Nanobody variants against Desulfovibrio 5-formyltetrahydrofolate cyclo-ligase

Target, 5-formyltetrahydrofolate cyclo-ligase: MYPTLFCKESTMSITPLPEQKKALRSRLLRARRAVPPDQRQELAARAHGHLLVSRVWREARAVALYVSLPDELDTAPLLDAAWHAGKTLYLPRVRQQYGLMDFVAVHNRDELRSGPFNLLEPLDSLPGFGPEQAGGDFCPDLFVVPGVGFDRQGRRLGFGGGYYDRFLSGVRQAAADTPPSLVGLCYACQLLDALPAEAWDERMTHICTDEEWLCL

Starting binder, a 123-residue nanobody: QVQLQESGGGLVQAGSSLRLACAATGSTFSKYAMGWYRQAPGKQRGMVAIIRSGGSTNYADSVKGRFTISRDNAKNTVYLQMNSLKPEDTATYYCHAIPDDLSVPYFLRPRYWGQGTQVTVSS

Folding the sequences together gives this model.
């Protein structure tokens, strides 16, 4: 019998949290881009099917959506669904000051224009709502939230600028008695068992993918 | 941060040409999509032309064939060559920059604007 001298130790590195998030964003974005273009419409339709029949969507009178990138899970049908159902639709807009955003009520397609990269955006003249206005004239029942990734505890890995985290924290503070539902929307390949996250990050109340609808 | 300064505007007659320039300072210019927007009084500010970091371009239908956007990354400058100008091209023209990173939703990318340069086309 040869002595079993030692198990070889694998090389381990202790990576600071910001570097872990950056590496994970790169991996998840590659996975998203790898979703075959000819499957994207069907996968999106599956996710829409989960969301549109949900109680959260059906009971929402006002929804905050976003305009998806070409390789993101498509949101365009959700905009149409919101208008056809008579919901108030809000879309995000970055302010000139770095790190700040607001939401703009968009009542129909005439209030959208083609922006950079041929993506639709709200007209400049439309008034925006900050998070401090939540619970008053700005009253979304539901935010559908983009992210690079999500986990099964409702954590979200964003794009690095903190825009949604700051905005949603402000909404929670301003509308603490009537907080909106927060639905993370992504492809199934962007949903992990666990993400590194800050303790103060806003948690999703639901996750919607092409494969499942998670209530958290 | 990116700072943008336009030049080259003025008053010209219909059918004339103008060349706008926009000098950028600050962050790495070569990683930005650069563009020109315009706003006539009482109208919404609208896209005129955009040039991607890789050089591909897109134009508003109203200017296709007449306007050409180009960039010089060595000089951190974007240009708009405007030919066959019409009175309806009268507007304030704004230089625009946005990071050309398709992994981030464009509504989450910081946008930078110049102060604007006036173009007036008389008939």
């Amino acid at each position: 019998m040869y002595p079993t001298l030692f198990c070889k130790e694998s090389t381990m590195s202790i990576t600071p949290l910001p570097e872990q998030k950056k590496a994970l964003r790169s991996r998840l974005l590659r996975a998203r881009r790898a979703v075959p273009p000819d499957q994207r419409q069907e996968l999106a339709a599956r996710a829409h099917g989960h969301l549109l029949v949900s109680r959260v969507w059906r009971e929402a009178r006002a929804v905050a959506l976003y305009v998806s990138l070409p390789d993101e899970l498509d949101t365009a049908p959700l905009l149409d669904a919101a208008w056809h159902a008579g919901k108030t639709l809000y879309l995000p807009r970055v302010r000139q000051q770095y790190g700040l955003m607001d939401f703009v009520a968009v009542h129909n397609r005439d209030e959208l224009r083609s922006g950079p990269f041929n993506l639709l955006e709200p007209l400049d003249s439309l008034p925006g709502f900050g998070p401090e206005q939540a619970g008053g004239d700005f009253c979304p029942d539901l935010f559908v939230v983009p992210g690079v990734g999500f986990d099964r505890q409702g954590r979200r890995l964003g794009f690095g600028g903190g825009y949604y985290d700051r905005f949603l924290s402000g909404v929670r503070q301003a509308a603490a008695d009537t907080p909106p539902s927060l639905v993370g929307l992504c492809y199934a390949c962007q949903l992990l068992d666990a993400l590194p996250a800050e303790a103060w990050d806003e948690r999703m109340t639901h996750i919607c993918t092409d494969e499942e609808w998670l209530c958290l | 941060q990116v700072q943008l300064q336009e030049s080259g505007g003025g008053l010209v007659q219909a059918g004339s040409s103008l060349r706008l320039a926009c000098a950028a300072t600050g962050s790495t210019f070569s990683k930005y999509a650069m563009g020109w927007y315009r706003q006539a009084p009482g109208k919404q500010r609208g896209m005129v032309a955009i040039i991607r970091s890789g050089g591909s371009t897109n134009y508003a239908d109203s200017v296709k064939g007449r306007f050409t956007i180009s960039r010089d990354n060595a000089k951190n400058t974007v240009y708009l060559q405007m030919n066959s100008l019409k009175p309806e091209d009268t507007a304030t023209y704004y230089c625009h920059a946005i990071p050309d990173d398709l992994s981030v939703p464009y509504f989450l990318r910081p946008r930078y604007w110049g102060q604007g340069t006036q173009v007036t086309v008389s008939s």

The site includes target residues R113 to S125, with P116, F117 and E121 along that stretch, and a largely hydrophobic patch formed by target P92, V94, M101, F159, Y163 and Y164. The binder's CDR3 loop reaches both, while CDR1, CDR2 and the framework add contacts along the stretch. Numbering is sequential along each chain and follows no antibody scheme.

All structures and binding effects here are computed predictions, with no laboratory measurement behind them. Each variant mutates the baseline, the best binder so far, which is initially the starting sequence.

R52W replaces a CDR2 arginine that rests against target F117. The variant is predicted to engage the target far less strongly than the baseline does. It has no reliable bound model, so the cause is uncertain, though a rigid indole may not fit where a flexible arginine does.

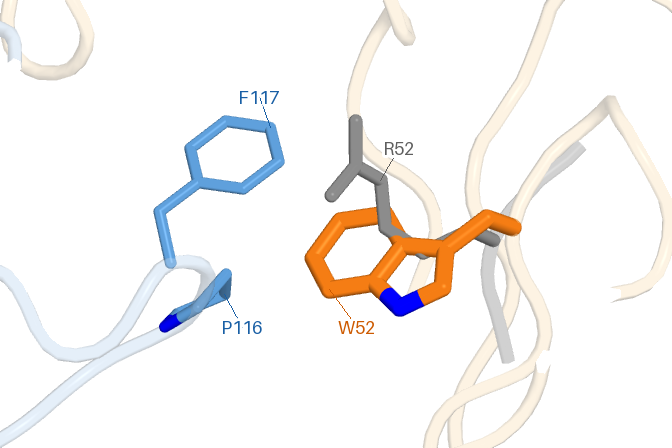
R52W near target P116 and F117, with the old side chain in gray, the new one in orange and target residues in blue. In every panel, a dashed line is a polar contact in that particular model; the text follows the consensus of the predictions, so the two can differ.

R111L removes a CDR3 arginine that forms a salt bridge with target E121, touches target P116 and lies near the like charge of target R113. The mutation is predicted to weaken binding. No dependable pose emerges, but the salt bridge is plausibly worth more than relief from the nearby repulsion.

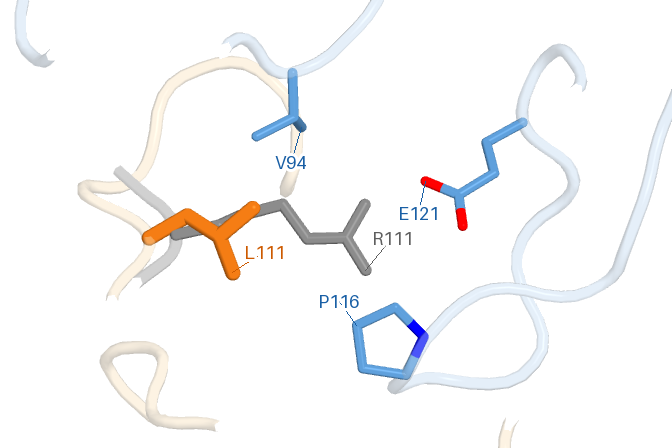
R111L with target V94, P116 and E121.

R109K shortens a CDR3 side chain that only grazes target L69, V94 and F117. In terms of predicted binding, it is an improvement over the baseline. The lysine settles against target F117, perhaps more easily than the broad guanidinium group could. Binder L102 gains a backbone hydrogen bond to target R32, and binder Y106 reaches target L69 and trades a backbone partner, target L120, for target P116. The salt bridge from binder R45 to target D124 is among the losses. R109K is carried forward.

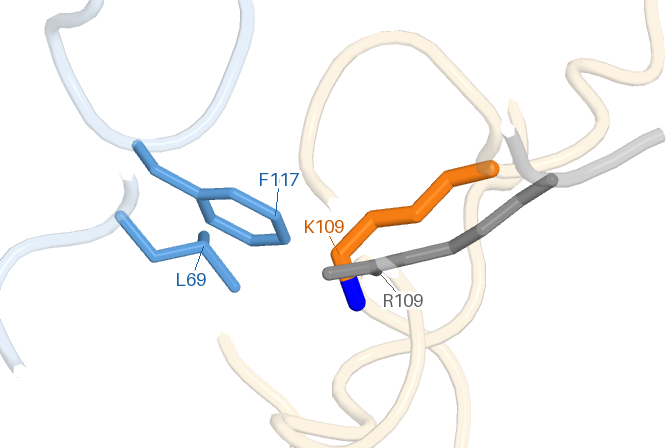
R109K with target L69 and F117.

Next evaluated is F107A, which removes a CDR3 ring lying against target Y66, P92, P146 and Y164. This binder is computed to bind more strongly than the baseline. Alanine keeps the contact with target P92 and recovers a backbone-to-backbone hydrogen bond with target V94 that the starting design had. Binder L108 regains target M101, and binder R45 regains its salt bridge. A small side chain may let the two backbones meet more comfortably. F107A joins the baseline.

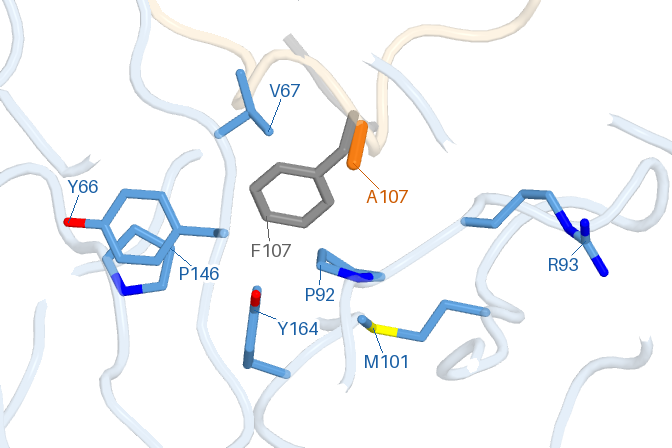
F107A among target Y66, P92, M101, P146 and Y164.

A33F enlarges a CDR1 alanine that touches target F117. After this mutation, the binder is expected to bind more loosely. The new ring contacts target P116 and F117, but binder I98 loses its hold on the latter, which suggests that the ring competes for space already in use.

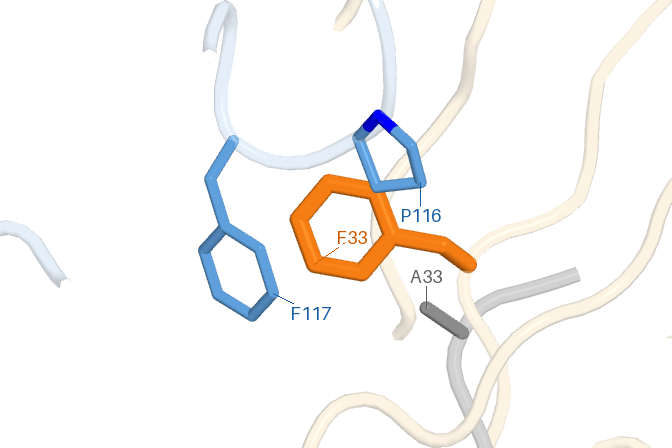
A33F beside target P116 and F117.

A107V adds two methyl groups to the alanine that touches target P92 and pairs with the backbone of target V94. The predicted consequence is greatly weakened binding. Valine contacts target P92 and R93, but the backbone hydrogen bond is gone. Size alone seems an incomplete explanation, since the larger phenylalanine trails alanine by less. Branching right beside the backbone may be the obstacle.

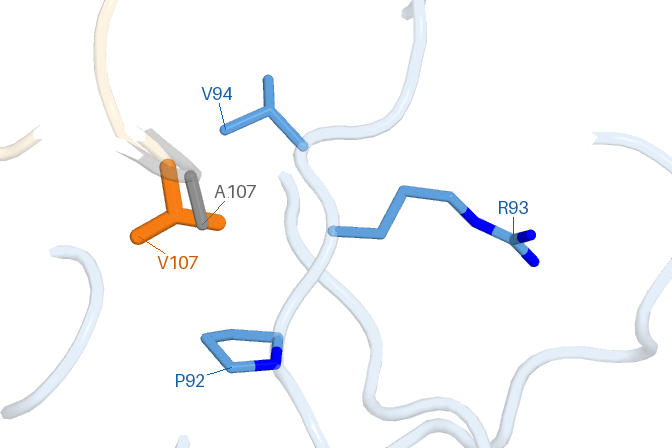
A107V with target P92, R93 and V94.

Y106R replaces a CDR3 tyrosine nestled among target V67, L69, P116, F117 and L119, with hydrogen bonds to target E121 and the backbone of target P116 and L119. The variant is modelled as engaging the target far less strongly than the baseline does. The binder adopts a different pose, with the arginine at target P140 and T178. This suggests that the tyrosine anchors the original arrangement.

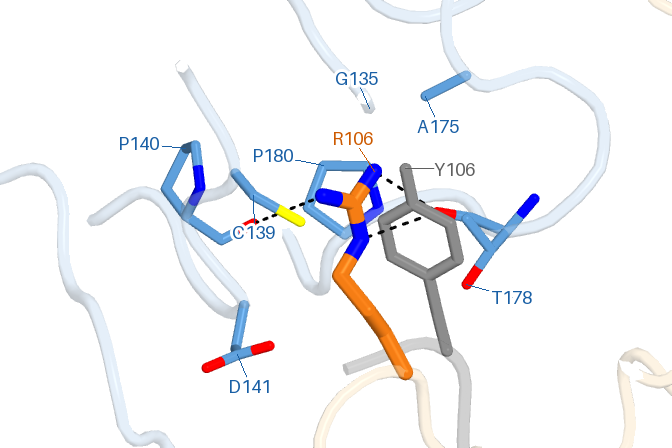
Y106R near target P140 and T178, with the old binder laid onto the new pose.

P105F, A107T and R111Y together alter three CDR3 residues. The proline touches target F159, the alanine meets target P92 and V94, and the arginine pairs with target E121. The combination sharply weakens predicted binding. The binder cannot be placed with confidence and no single mutation can be blamed, although branching at 107 and loss of the arginine both echo earlier setbacks.

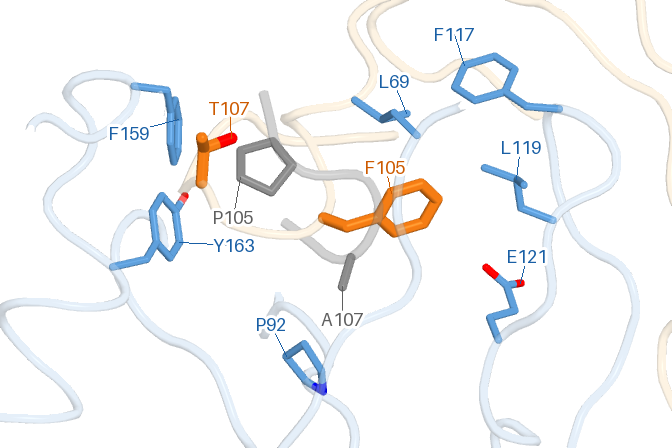
P105F and A107T near target P92, F159 and Y163, with the variant laid onto the earlier design's pose.

R52M, Y106R and K109M change three residues that all contact target F117, including the extensively hydrogen-bonded tyrosine. For predicted binding, this is a large step backward from the baseline. There is no trustworthy pose to inspect. Y106R is very costly alone and could account for the result, leaving the effect of the methionines unknown.

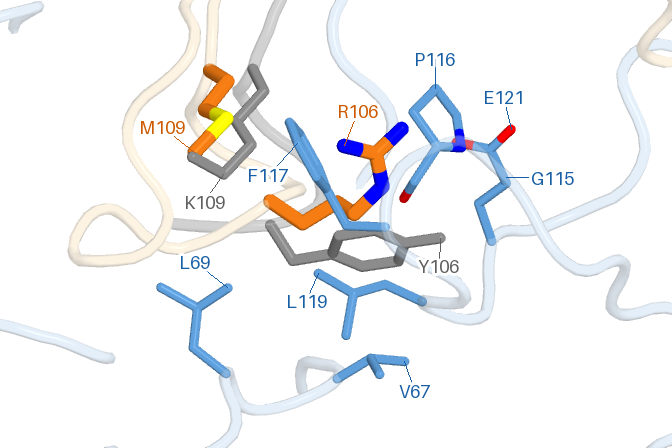
Y106R and K109M with target L69, P116, F117, L119 and E121.

Next evaluated is L108F, at a CDR3 leucine seated against target M101, F159, Y163 and Y164. This binder is predicted to bind far more weakly than the baseline. The ring keeps those partners and adds target P92 and V94, yet binder R45 loses its salt bridge to target D124 and binder I50 leaves target P116. Accommodating the extra bulk may shift the rest of the nanobody.

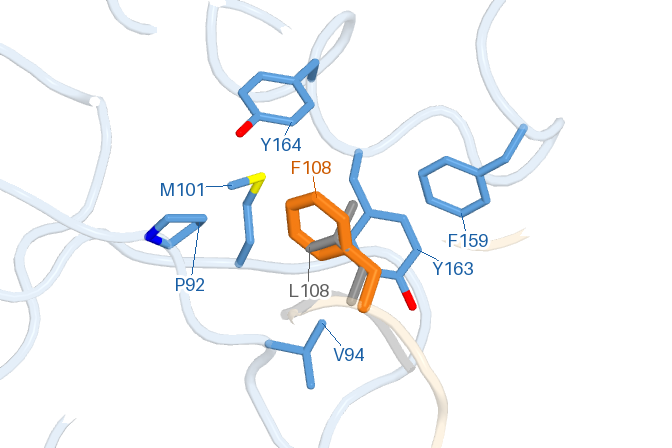
L108F among target P92, V94, M101, F159, Y163 and Y164.

I98R, P105G and Y106F change a CDR3 isoleucine lying on target P116 and F117, the proline on target F159, and the tyrosine that hydrogen-bonds to target P116, L119 and E121. After these mutations, the binder is expected to bind much more loosely. Its placement is unresolved. A charge on a nonpolar surface, a more flexible loop and a missing hydroxyl could each contribute.

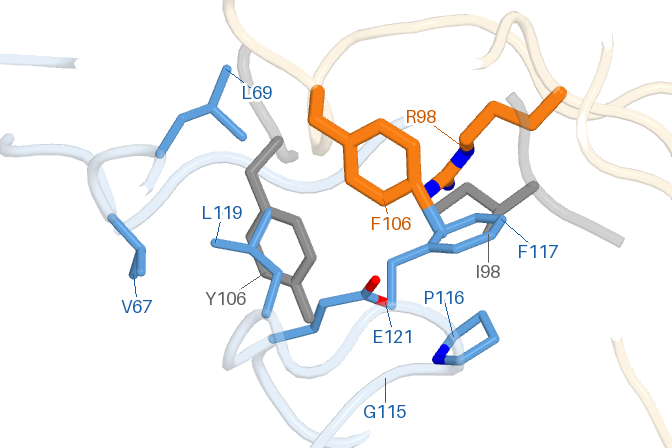
Y106F and I98R with target V67, L69, P116, F117, L119 and E121.

Y106W puts a larger aromatic in the tyrosine's niche among target V67, L69, P116, F117 and L119. The computed consequence is weakened binding. Tryptophan retains these neighbours and adds target G115, but the tyrosine's hydrogen bonds give way to one with the backbone of target L120. Framework contacts with target L123 and D124 also lapse. Aromatic packing apparently replaces only part of what tyrosine supplies.

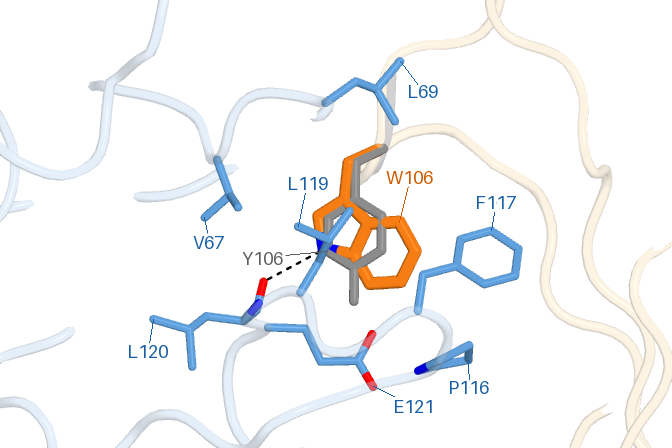
Y106W with target V67, L69, P116, F117, L119, L120 and E121.

S103P, A107F and K109R change a CDR3 serine that skims target L29 and F159, and restore the starting residues at 107, by target P92 and V94, and at 109, by target F117. The variant is predicted to engage the target less strongly than the baseline does. Proline touches target L29, while the hydrogen bonds to target V94 and R32 disappear. Undoing two favorable mutations may be explanation enough, so the proline's own effect stays open.

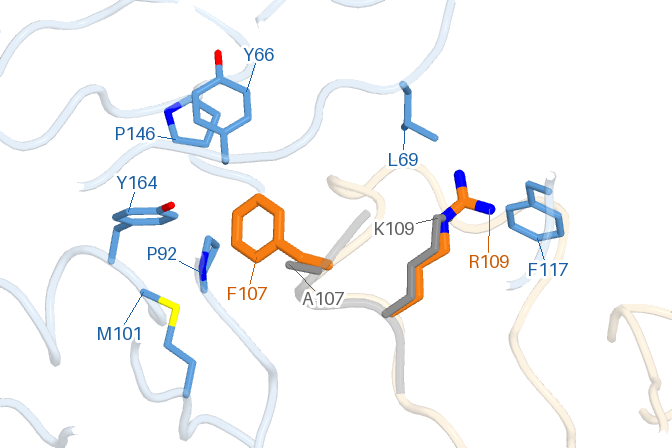
A107F and K109R with target Y66, P92, F117, P146 and Y164.

R111L is now made in the baseline carrying K109 and A107, where the arginine still bridges to target E121. It greatly weakens predicted binding. Again the model gives no reliable placement, but a loss in both backgrounds supports the inference that this charge pair matters.

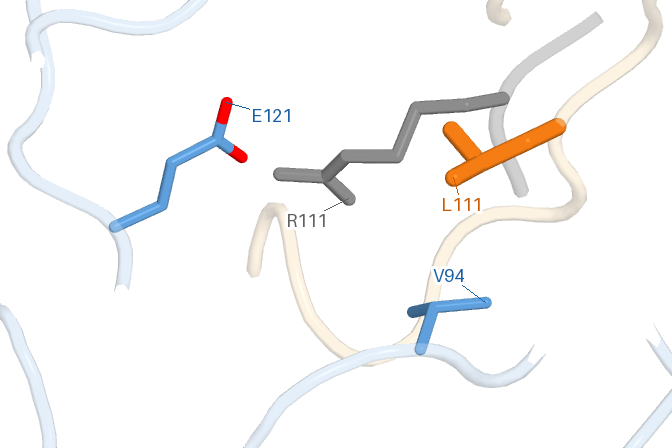
R111L with target V94 and E121.

K109L removes the charge from the side chain lying against target F117. In terms of modelled binding, it improves on the baseline. Leucine touches the same residue and nothing changes elsewhere, so the contacts do not explain the gain. A nonpolar side chain may simply cost less to bury beside the ring. K109L is carried forward.

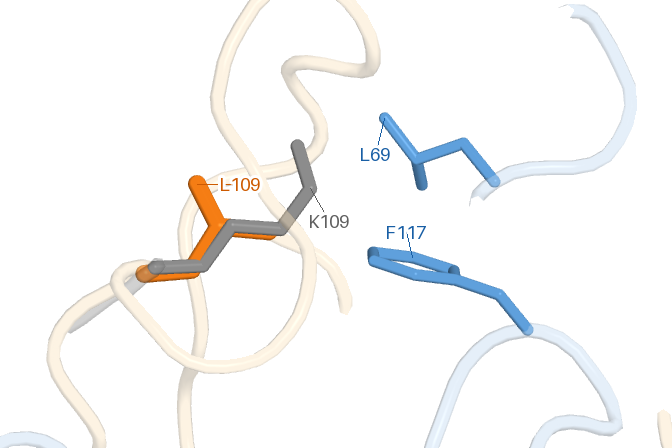
K109L beside target L69 and F117.

Next evaluated is Y106Q, at the tyrosine that now contacts target V67, L69, P116, F117, L119 and L120. This binder is computed to bind more weakly than the baseline. Glutamine keeps hydrogen bonds to target E121 and the L119 backbone but no longer reaches target V67 or L69, and binder L102 loses its bond to target R32. Taken with the tryptophan result, this suggests that the position needs both ring packing and well-placed polar contacts.

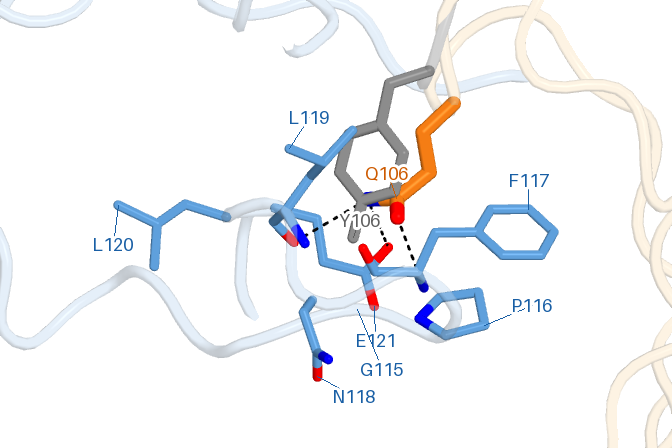
Y106Q with target G115, P116, F117, L119 and E121.

S103L puts a larger, nonpolar residue in place of the serine that lightly brushes target L29 and F159. After this mutation, the binder is expected to bind far more loosely. Leucine rests on target L29 and no contact is lost elsewhere, leaving the drop unexplained. One possibility is that it suits the nearby target R32 and R33 poorly.

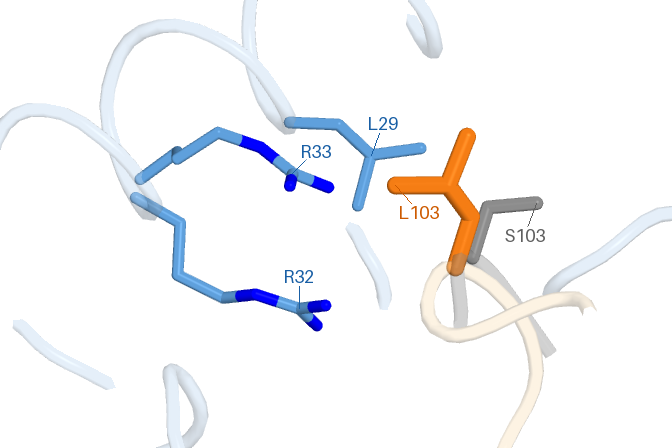
S103L near target L29, R32 and R33.

N58Y, I98V and S103N change a CDR2 asparagine in marginal contact with target N118, the isoleucine on target P116 and F117, and the serine near target L29 and F159. The predicted consequence is strengthened binding. Binder Y58 lies against target N118, and binder V98 keeps target P116, which binder H96 now also touches. Binder N103 contacts target L29 and hydrogen-bonds to target R33, something a leucine side chain cannot do. Any of the three mutations may contribute, and all are kept.

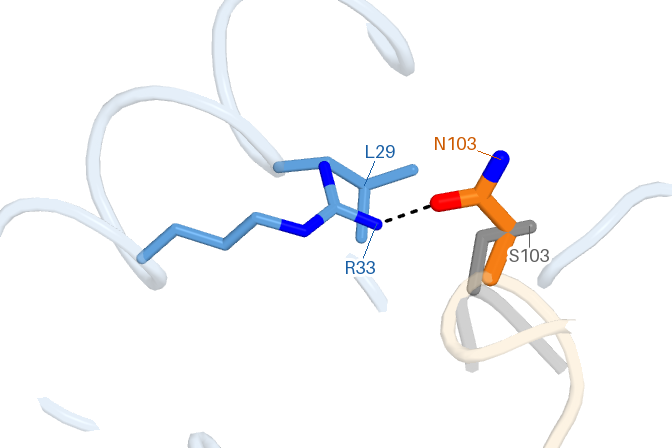
S103N with target L29 and R33.

The best design overall carries N58Y, I98V, S103N, F107A and R109L, the last reached by way of lysine. It is predicted to bind far more strongly than the starting nanobody, and its interface is modelled with confidence.

Final binder: QVQLQESGGGLVQAGSSLRLACAATGSTFSKYAMGWYRQAPGKQRGMVAIIRSGGSTYYADSVKGRFTISRDNAKNTVYLQMNSLKPEDTATYYCHAVPDDLNVPYALLPRYWGQGTQVTVSS

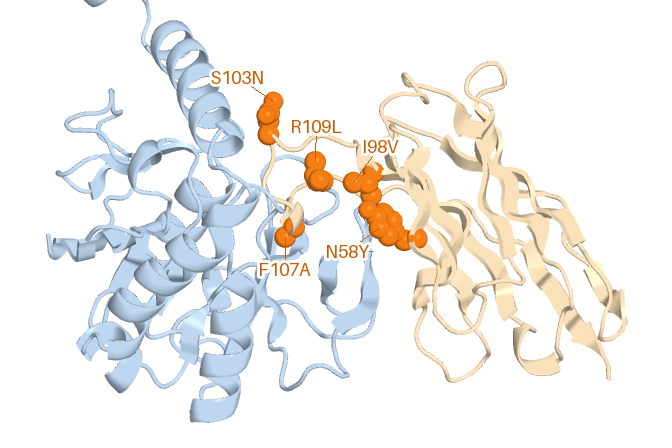
The whole final complex, with the target in pale blue, the binder in pale orange and side chains that differ from the start as orange spheres.

Against this target, the predictions favor an interface carried by CDR3. Binder position 106 does best as tyrosine, which combines packing against target V67, L69 and F117 with hydrogen bonds to the target backbone. Position 107 favors alanine, whose backbone pairs with target V94, and 108 favors leucine against target M101, Y163 and Y164. At 109, leucine is preferred to either positive residue beside target F117, whereas 111 favors arginine opposite target E121. Binder Y58, V98 and N103 are supported only as a set.

The predictions disfavor larger aromatics at binder positions 33, 52 and 108, valine or phenylalanine at 107, leucine at 103, and every tested replacement of binder Y106 or R111. They give little reason to add bulk merely to touch more of the target, since the new rings at 33 and 108 gain local contacts while the binder loses others and is predicted to bind less well.